# Mutating a nanobody against a Streptomyces GntR-family regulatory protein

The target, a GntR-family regulator from Streptomyces: MVWRAYLVQVIEFAPDRPRWRQVADVIRQRIADGTYQPGTRVPSVVEMLEEFGIATTTGQKVHRGLRSEGLIYTESGMGSFVSRNAAEILKAAARSSDGS

The starting nanobody: QVQLVESGGGLVQPGGSLRLSCAASGFTLSEYLMSWVRQAPGEGFEWVSSINSLGITLDGDSAKGRFTTSRDDAKNTLYLQMSNLQPEDTGVYYCATGGGPEEIEARESWGQGTQVTVSS

Structure prediction before any mutation:
Amino acid sequence: MVWRAYLVQVIEFAPDRPRWRQVADVIRQRIADGTYQPGTRVPSVVEMLEEFGIATTTGQKVHRGLRSEGLIYTESGMGSFVSRNAAEILKAAARSSDGS
Amino acid sequence: QVQLVESGGGLVQPGGSLRLSCAASGFTLSEYLMSWVRQAPGEGFEWVSSINSLGITLDGDSAKGRFTTSRDDAKNTLYLQMSNLQPEDTGVYYCATGGGPEEIEARESWGQGTQVTVSS
């Protein structure tokens, strides 16, 4: 577990933005570029602690934010998974920020 | 204290229109993925549409081109404008927090539903 954190720590947090939002951005990018395919599992709160060095409460905020956007869904006892609508949502979100 | 109250259902002829409302209290609708789901007599729940916290809408296959989901944040109210209704659209319509196509069995926050009947 500890050696995995050293191997996959990939982000240096900007001090002027909430950490949970920055981790959510990474997960969104992995969904958008196909690293996380629809129907596959996204990192759990524990796995995000291992990868990003964030507290479990921060990881819960990441999942809550992604769920409120509809990018992930939760299956009880199995974890959280990429929504089949995630690509459509991300495309729509990009158009809103670009054209509005 | 959390409450969702659906209204606006009724009897309409095929091809008709209805606007359903879902008034929320005890929480802020715009902070959640909000969904419309329906249940035909003797069948399971079917996801109809959702609107996410950013205001982006998603439509299920049965809703595409016919139903429009919107939200009035000042009134904390979710809407479903239904047009070109067909007998297959008959059922009880519920609004819910969450409840996207993959979470349809979640039942933490929905109301008693509003009946829509499409019959000649």

Residues are numbered sequentially along each chain, not by an antibody scheme. The target site includes helical residues Arg67 to Glu69, loop residue Gly70, a strand from Ile72 to Glu75, loop residues Ser83 and Arg84, and a helical face bearing Asn85, Glu88, Ile89, Ala92 and Ala93.

Of the nanobody's binding loops, CDR1 starts against target Ser68 and Gly70, CDR2 spans both helical patches, and CDR3 reaches the strand and the Ser83 loop. All structures and outcomes here are computed, not measured.

## Variant 1

The mutation is glutamate 102 to leucine, in CDR3. The glutamate touches target Tyr73 and hydrogen-bonds to Ser83 and the Arg84 backbone. Per the model, the mutation probably enhances recognition of the target, and it enters the running best.

Leu102 lies against target Arg84 and Asn85, and its backbone hydrogen-bonds to Arg84. Binder Pro101 gains contact with Asn85, while binder Glu103 trades its hydrogen bond to the target Thr74 backbone for one to Ser83. Leucine seems to add packing while its neighbor takes over the polar role.

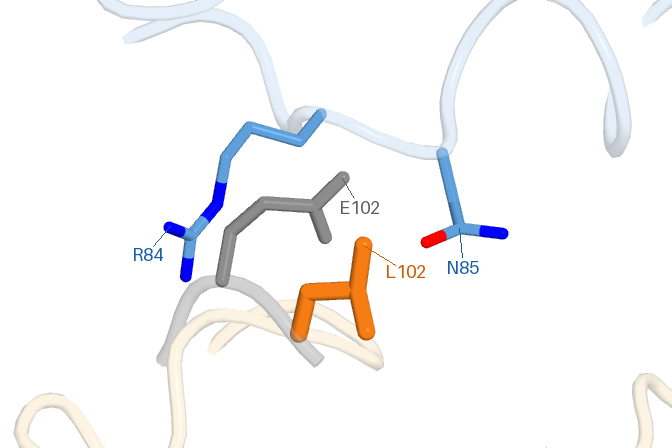
Glutamate 102 (gray, overlaid on the new pose) to leucine (orange), with target Arg84 and Asn85 (blue). Throughout, dashed lines are the polar contacts of just the one model drawn; only those that persist from model to model count as bonds in the text.

## Variant 2

Asparagine 52 to isoleucine alters a CDR2 residue that touches target Glu69 and hydrogen-bonds to its backbone. The model says this greatly weakens the interface. No reliable binding pose emerges, plausibly because isoleucine's side chain cannot hydrogen-bond.

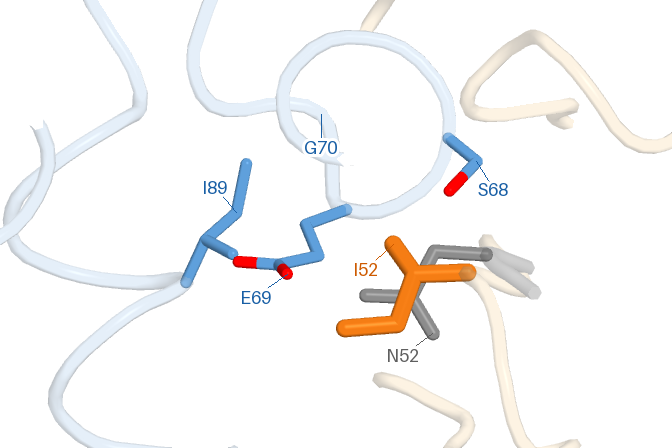
Asparagine 52 to isoleucine, with target Ser68, Glu69, Gly70 and Ile89.

## Variant 3

In CDR2, serine 53 hydrogen-bonds to both the backbone and side chain of target Ser68. Serine 53 to glutamine: a far worse predicted binder. The model cannot place it with confidence. Glutamine is polar but probably too long for this close pairing.

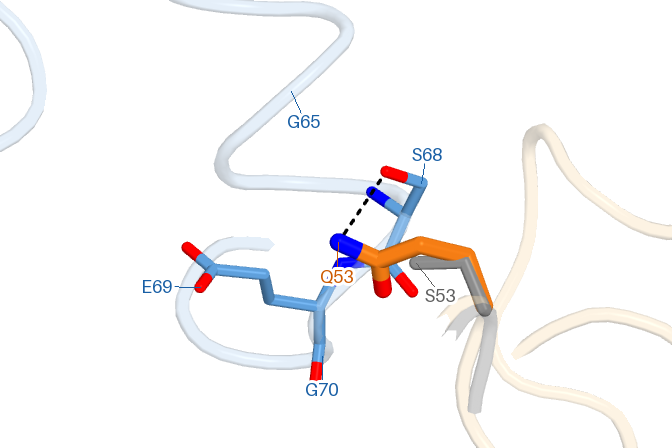
Serine 53 to glutamine, with target Gly65, Ser68, Glu69 and Gly70.

## Variant 4

CDR1 receives glutamate 31 to lysine and leucine 33 to isoleucine. Glu31 grazes target Arg64 and Ser68, and Leu33 rests on target Gly70. The binder bearing both is predicted to engage the target far less tightly than the running best does.

Its pose is uncertain. Lysine might repel Arg64, or isoleucine's branch near the backbone might fit poorly against Gly70; the effects cannot be separated.

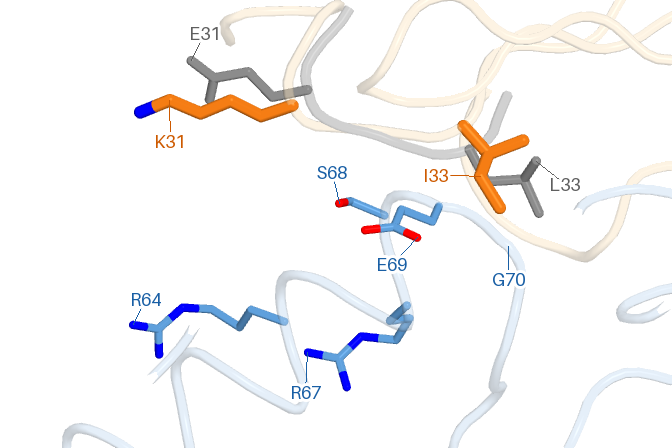
Glutamate 31 to lysine and leucine 33 to isoleucine, with target Arg64, Ser68 and Gly70.

## Variant 5

Glutamate 103 to glycine removes a CDR3 side chain. Glu103 touches target Tyr73, hydrogen-bonds to Ser83 and the Arg84 backbone, and forms a salt bridge with Arg84. If this mutation is made, the binder is expected to bind far worse.

Gly103 keeps no stable contact, the pose shifts, and binder Leu102 leaves target Asn85. The glutamate apparently anchors the loop.

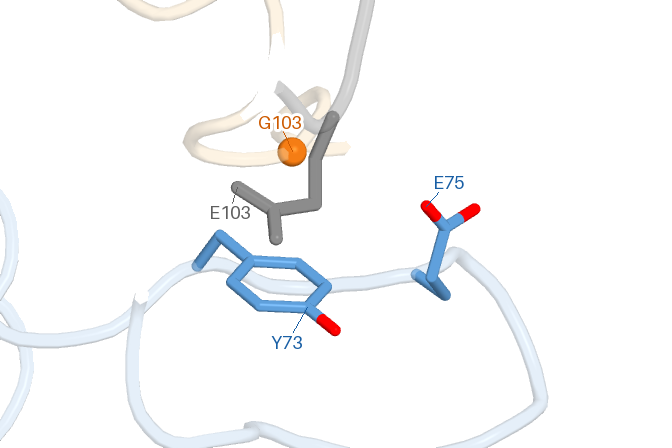
Glutamate 103 to glycine, overlaid in the new pose, with target Tyr73 and Glu75.

## Variant 6

Glutamate 103 to serine accompanies glutamate 105 to aspartate. Glu103 holds target Tyr73, Ser83 and Arg84, whereas Glu105 has no lasting contact. Per the model, the pair probably impairs recognition.

Ser103 retains only Tyr73, and binder Pro101 and Leu102 both lose target Asn85. The missing polar bonds are a likely cause, although Asp105 may contribute.

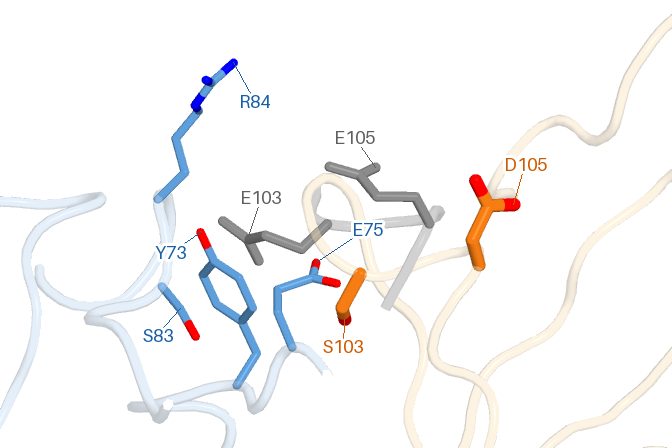
Glutamate 103 to serine and glutamate 105 to aspartate, with target Tyr73, Glu75, Ser83 and Arg84.

## Variant 7

Proline 101 to glutamine replaces a CDR3 residue lying against target Asn85 and Ile89. The model says this weakens the interface.

Gln101 finds no steady partner, binder Leu102 loses Asn85, and binder Glu103 loses its salt bridge. Proline's rigid ring may hold these neighbors in position.

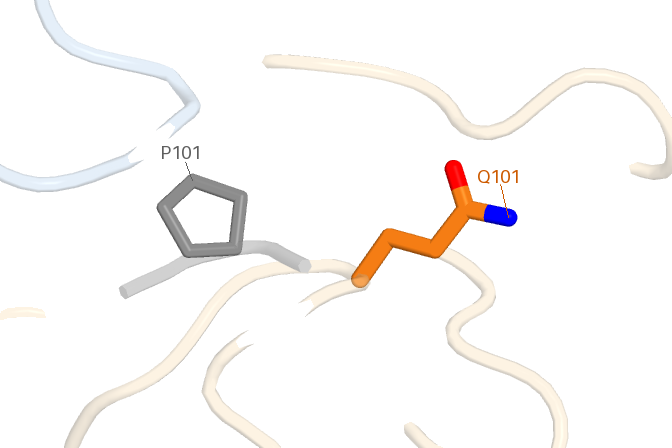
Proline 101 to glutamine, with the old binder overlaid on the new pose.

## Variant 8

Binder Leu33 meets target Gly70, while binder Glu103 engages target Tyr73, Ser83 and Arg84. Leucine 33 to threonine with glutamate 103 to leucine: a far worse predicted binder.

No dependable pose results. Threonine offers less nonpolar surface and leucine cannot form a salt bridge, so either could be responsible.

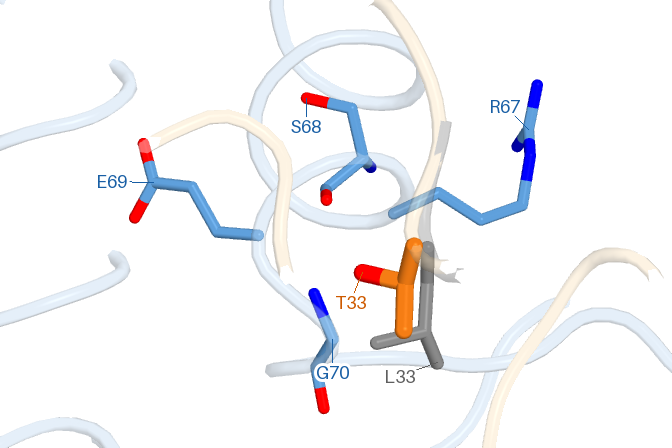
Leucine 33 to threonine, overlaid on the earlier pose, with target Arg67 through Gly70.

## Variant 9

Threonine 57 to isoleucine changes a CDR2 residue without stable target contact. The binder bearing it is predicted to engage the target more tightly than the running best does, so Ile57 is carried forward with Leu102.

Ile57 also lacks steady contact, and binder Glu103 loses its hydrogen bond to target Ser83. The contacts do not explain the gain.

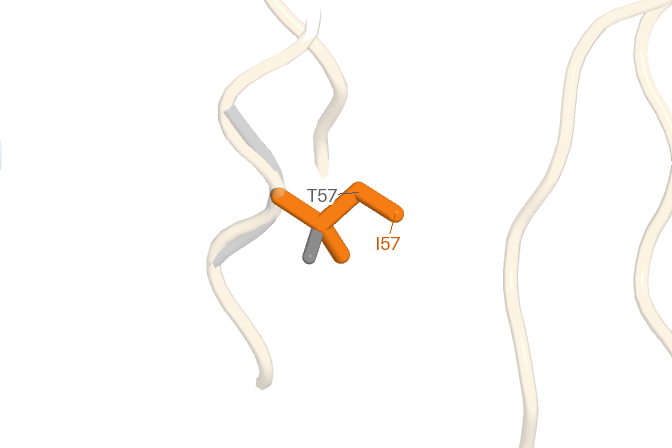
Threonine 57 to isoleucine, with no target residue near enough to draw.

## Variant 10

Serine 53 to threonine comes with glutamate 103 to lysine. Ser53 bonds to target Ser68, and Glu103 touches target Tyr73 and Ser83 while pairing with Arg84. If both mutations are made, binding is expected to be far worse.

The pose is unresolved. Threonine's extra methyl may crowd Ser68, and lysine may repel Arg84, but neither is tested alone.

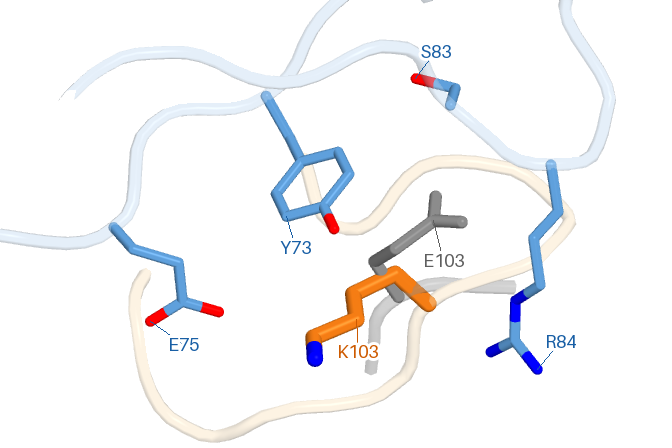
Glutamate 103 to lysine, overlaid on the earlier pose, with target Tyr73, Ser83 and Arg84.

## Variant 11

Glycine 99 to alanine adds a methyl where CDR3 brushes target Ile72 and Tyr73. Per the model, this probably impairs recognition severely.

Ala99 only skims Tyr73, and binder Ala106 loses its contact with that ring. The loop may need glycine's small size or backbone freedom.

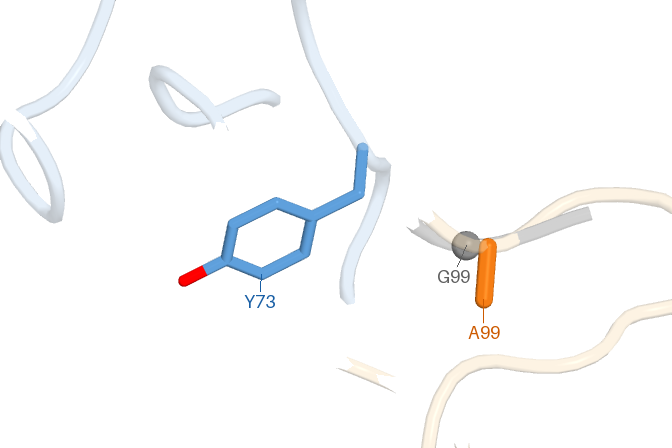
Glycine 99 to alanine, with target Tyr73.

## Variant 12

Leucine 58 to glutamate changes a CDR2 residue resting on target Glu88 and Ile89. The model says this greatly weakens the interface.

Glu58 touches the same residues, so the cost is probably chemical: a charge replaces nonpolar surface against Ile89, beside the already negative Glu88.

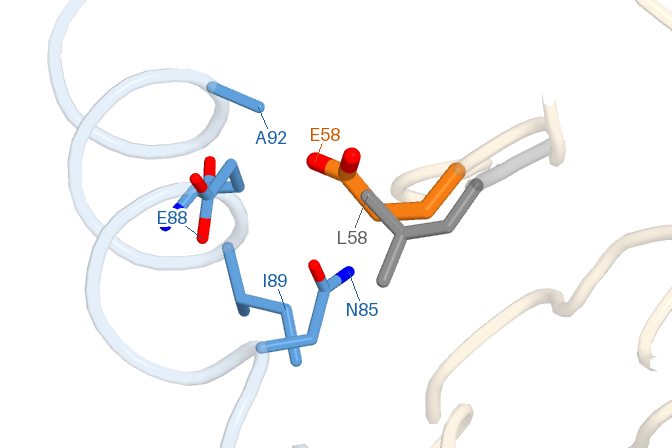
Leucine 58 to glutamate, with target Asn85, Glu88, Ile89 and Ala92.

## Variant 13

The running best still has Leu58 against target Glu88 and Ile89. Leucine 58 to arginine: a far worse predicted binder.

Although arginine could in principle pair with Glu88, no convincing pose appears. With both charges disfavored, hydrophobic packing seems to be what matters here.

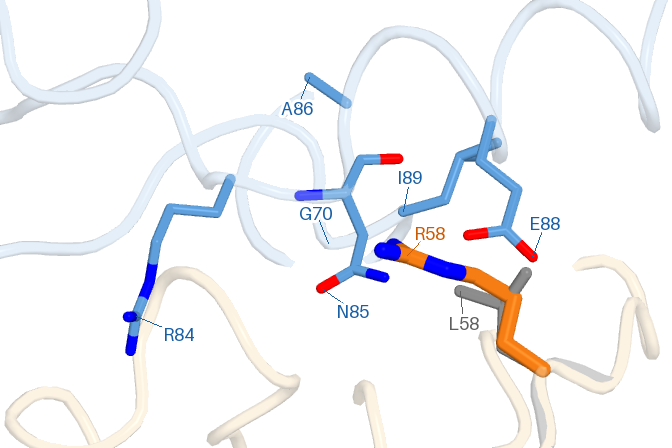
Leucine 58 to arginine, overlaid on the earlier pose, with target Asn85, Glu88 and Ile89.

## Variant 14

Asparagine 52 to arginine replaces the residue bonded to the target Glu69 backbone. The binder bearing it is predicted to engage the target far less tightly than the running best does.

It cannot be reliably placed. Taken with the isoleucine result, this suggests that position 52 needs both compactness and hydrogen bonding.

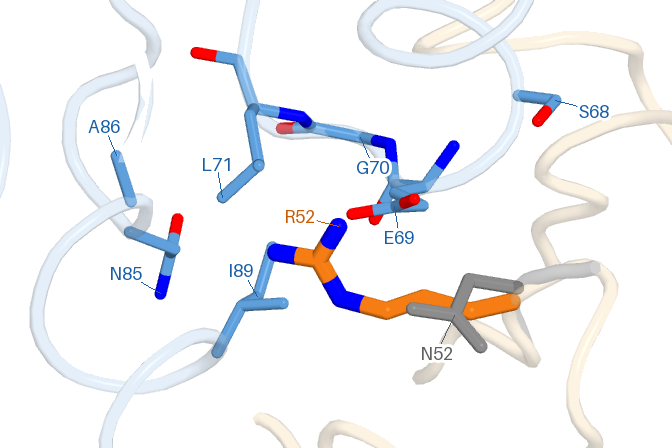
Asparagine 52 to arginine, overlaid on the earlier pose, with target Glu69, Gly70 and Ile89.

## Variant 15

Proline 101 to leucine alters a residue that now touches target Asn85. If this mutation is made, the binder is expected to bind worse.

Leu101 reaches both Asn85 and Ile89, yet the added contact apparently cannot replace proline's restraint on the loop.

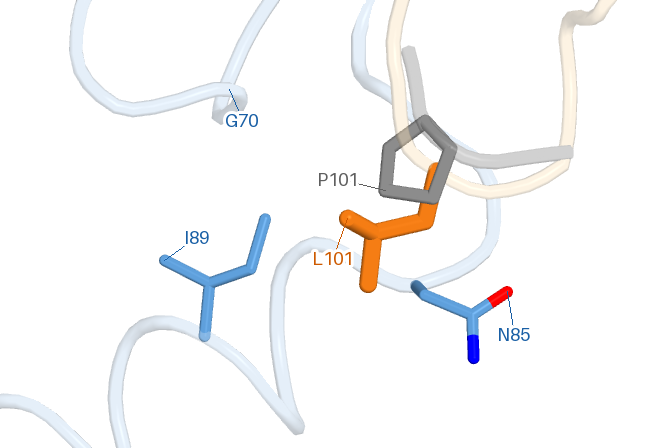
Proline 101 to leucine, with target Gly70, Asn85 and Ile89.

## Variant 16

Tyrosine 32 to phenylalanine removes a hydroxyl from a CDR1 residue that grazes target Ser68. Per the model, this probably leaves recognition intact, and the running best keeps tyrosine. Phe32 makes the same faint contact, suggesting that the hydroxyl contributes little.

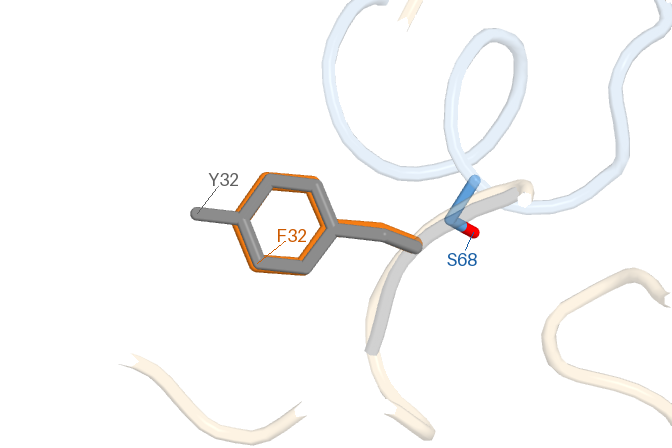
Tyrosine 32 to phenylalanine, with target Ser68.

## Variant 17

Alanine 106 to leucine enlarges a CDR3 side chain lying against target Tyr73. The model says this weakens the interface. Leu106 still meets Tyr73, so the contacts offer no clear explanation, though the bulk may fit less well.

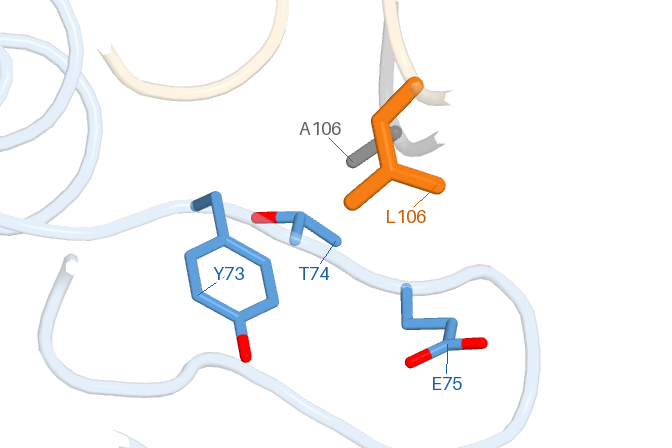
Alanine 106 to leucine, with target Tyr73, Thr74 and Glu75.

## Variant 18

Neither Gly55 in CDR2 nor Arg107 in CDR3 contacts the target consistently. Glycine 55 to serine with arginine 107 to tyrosine: a better predicted binder, and the new running best.

The new residues make no stable target contact either. The gain is unexplained by contacts and cannot be assigned to one mutation.

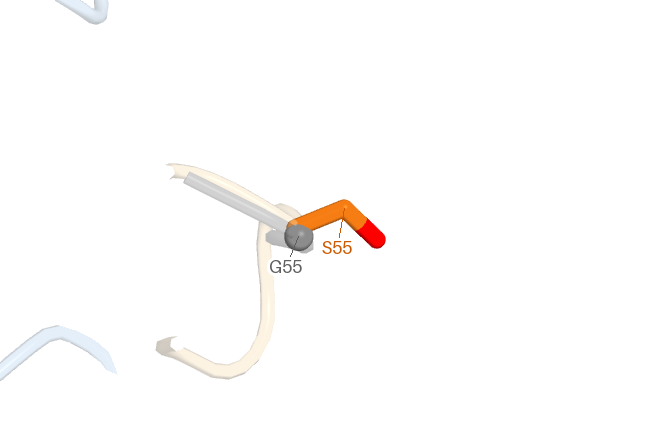
Glycine 55 to serine, with no target residue near enough to draw.

## What the target wants

The best design carries Ser55, Ile57, Leu102 and Tyr107. Its interface is confidently modelled, and it is predicted to bind far better than the starting nanobody.

Its sequence: QVQLVESGGGLVQPGGSLRLSCAASGFTLSEYLMSWVRQAPGEGFEWVSSINSLSIILDGDSAKGRFTTSRDDAKNTLYLQMSNLQPEDTGVYYCATGGGPLEIEAYESWGQGTQVTVSS

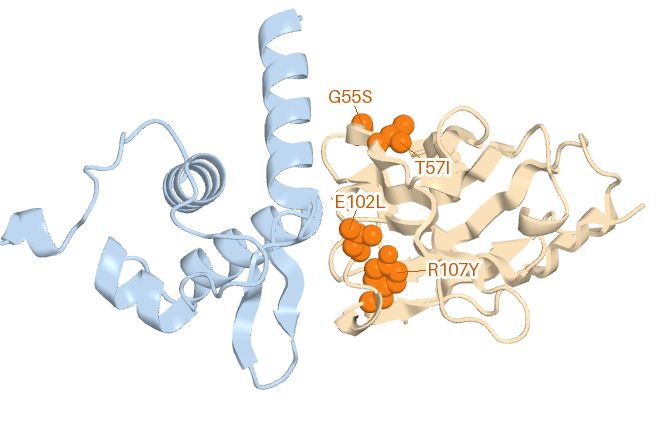
The final complex, with the target pale blue, the binder pale orange and the mutated side chains as orange spheres.

Along the target's helices, the predictions favor compact polar residues, binder Asn52 and Ser53, hydrogen-bonded to target Glu69 and Ser68. They also favor hydrophobic Leu58 against target Glu88 and Ile89. Binder Leu33 covers target Gly70 and bonds to the Ser68 backbone, though it is never mutated alone.

In CDR3, they favor leucine at 102 against target Arg84 and Asn85, and glutamate at 103 to pair with Arg84. Binder Gly99, Pro101 and a small Ala106 appear to preserve the loop's fit over target Tyr73 and Asn85. Positions without steady target contact can also yield predicted gains.

The predictions disfavor charge at binder position 58, bulkier residues at 52, 53, 99 and 106, and loss of either the proline at 101 or the glutamate at 103.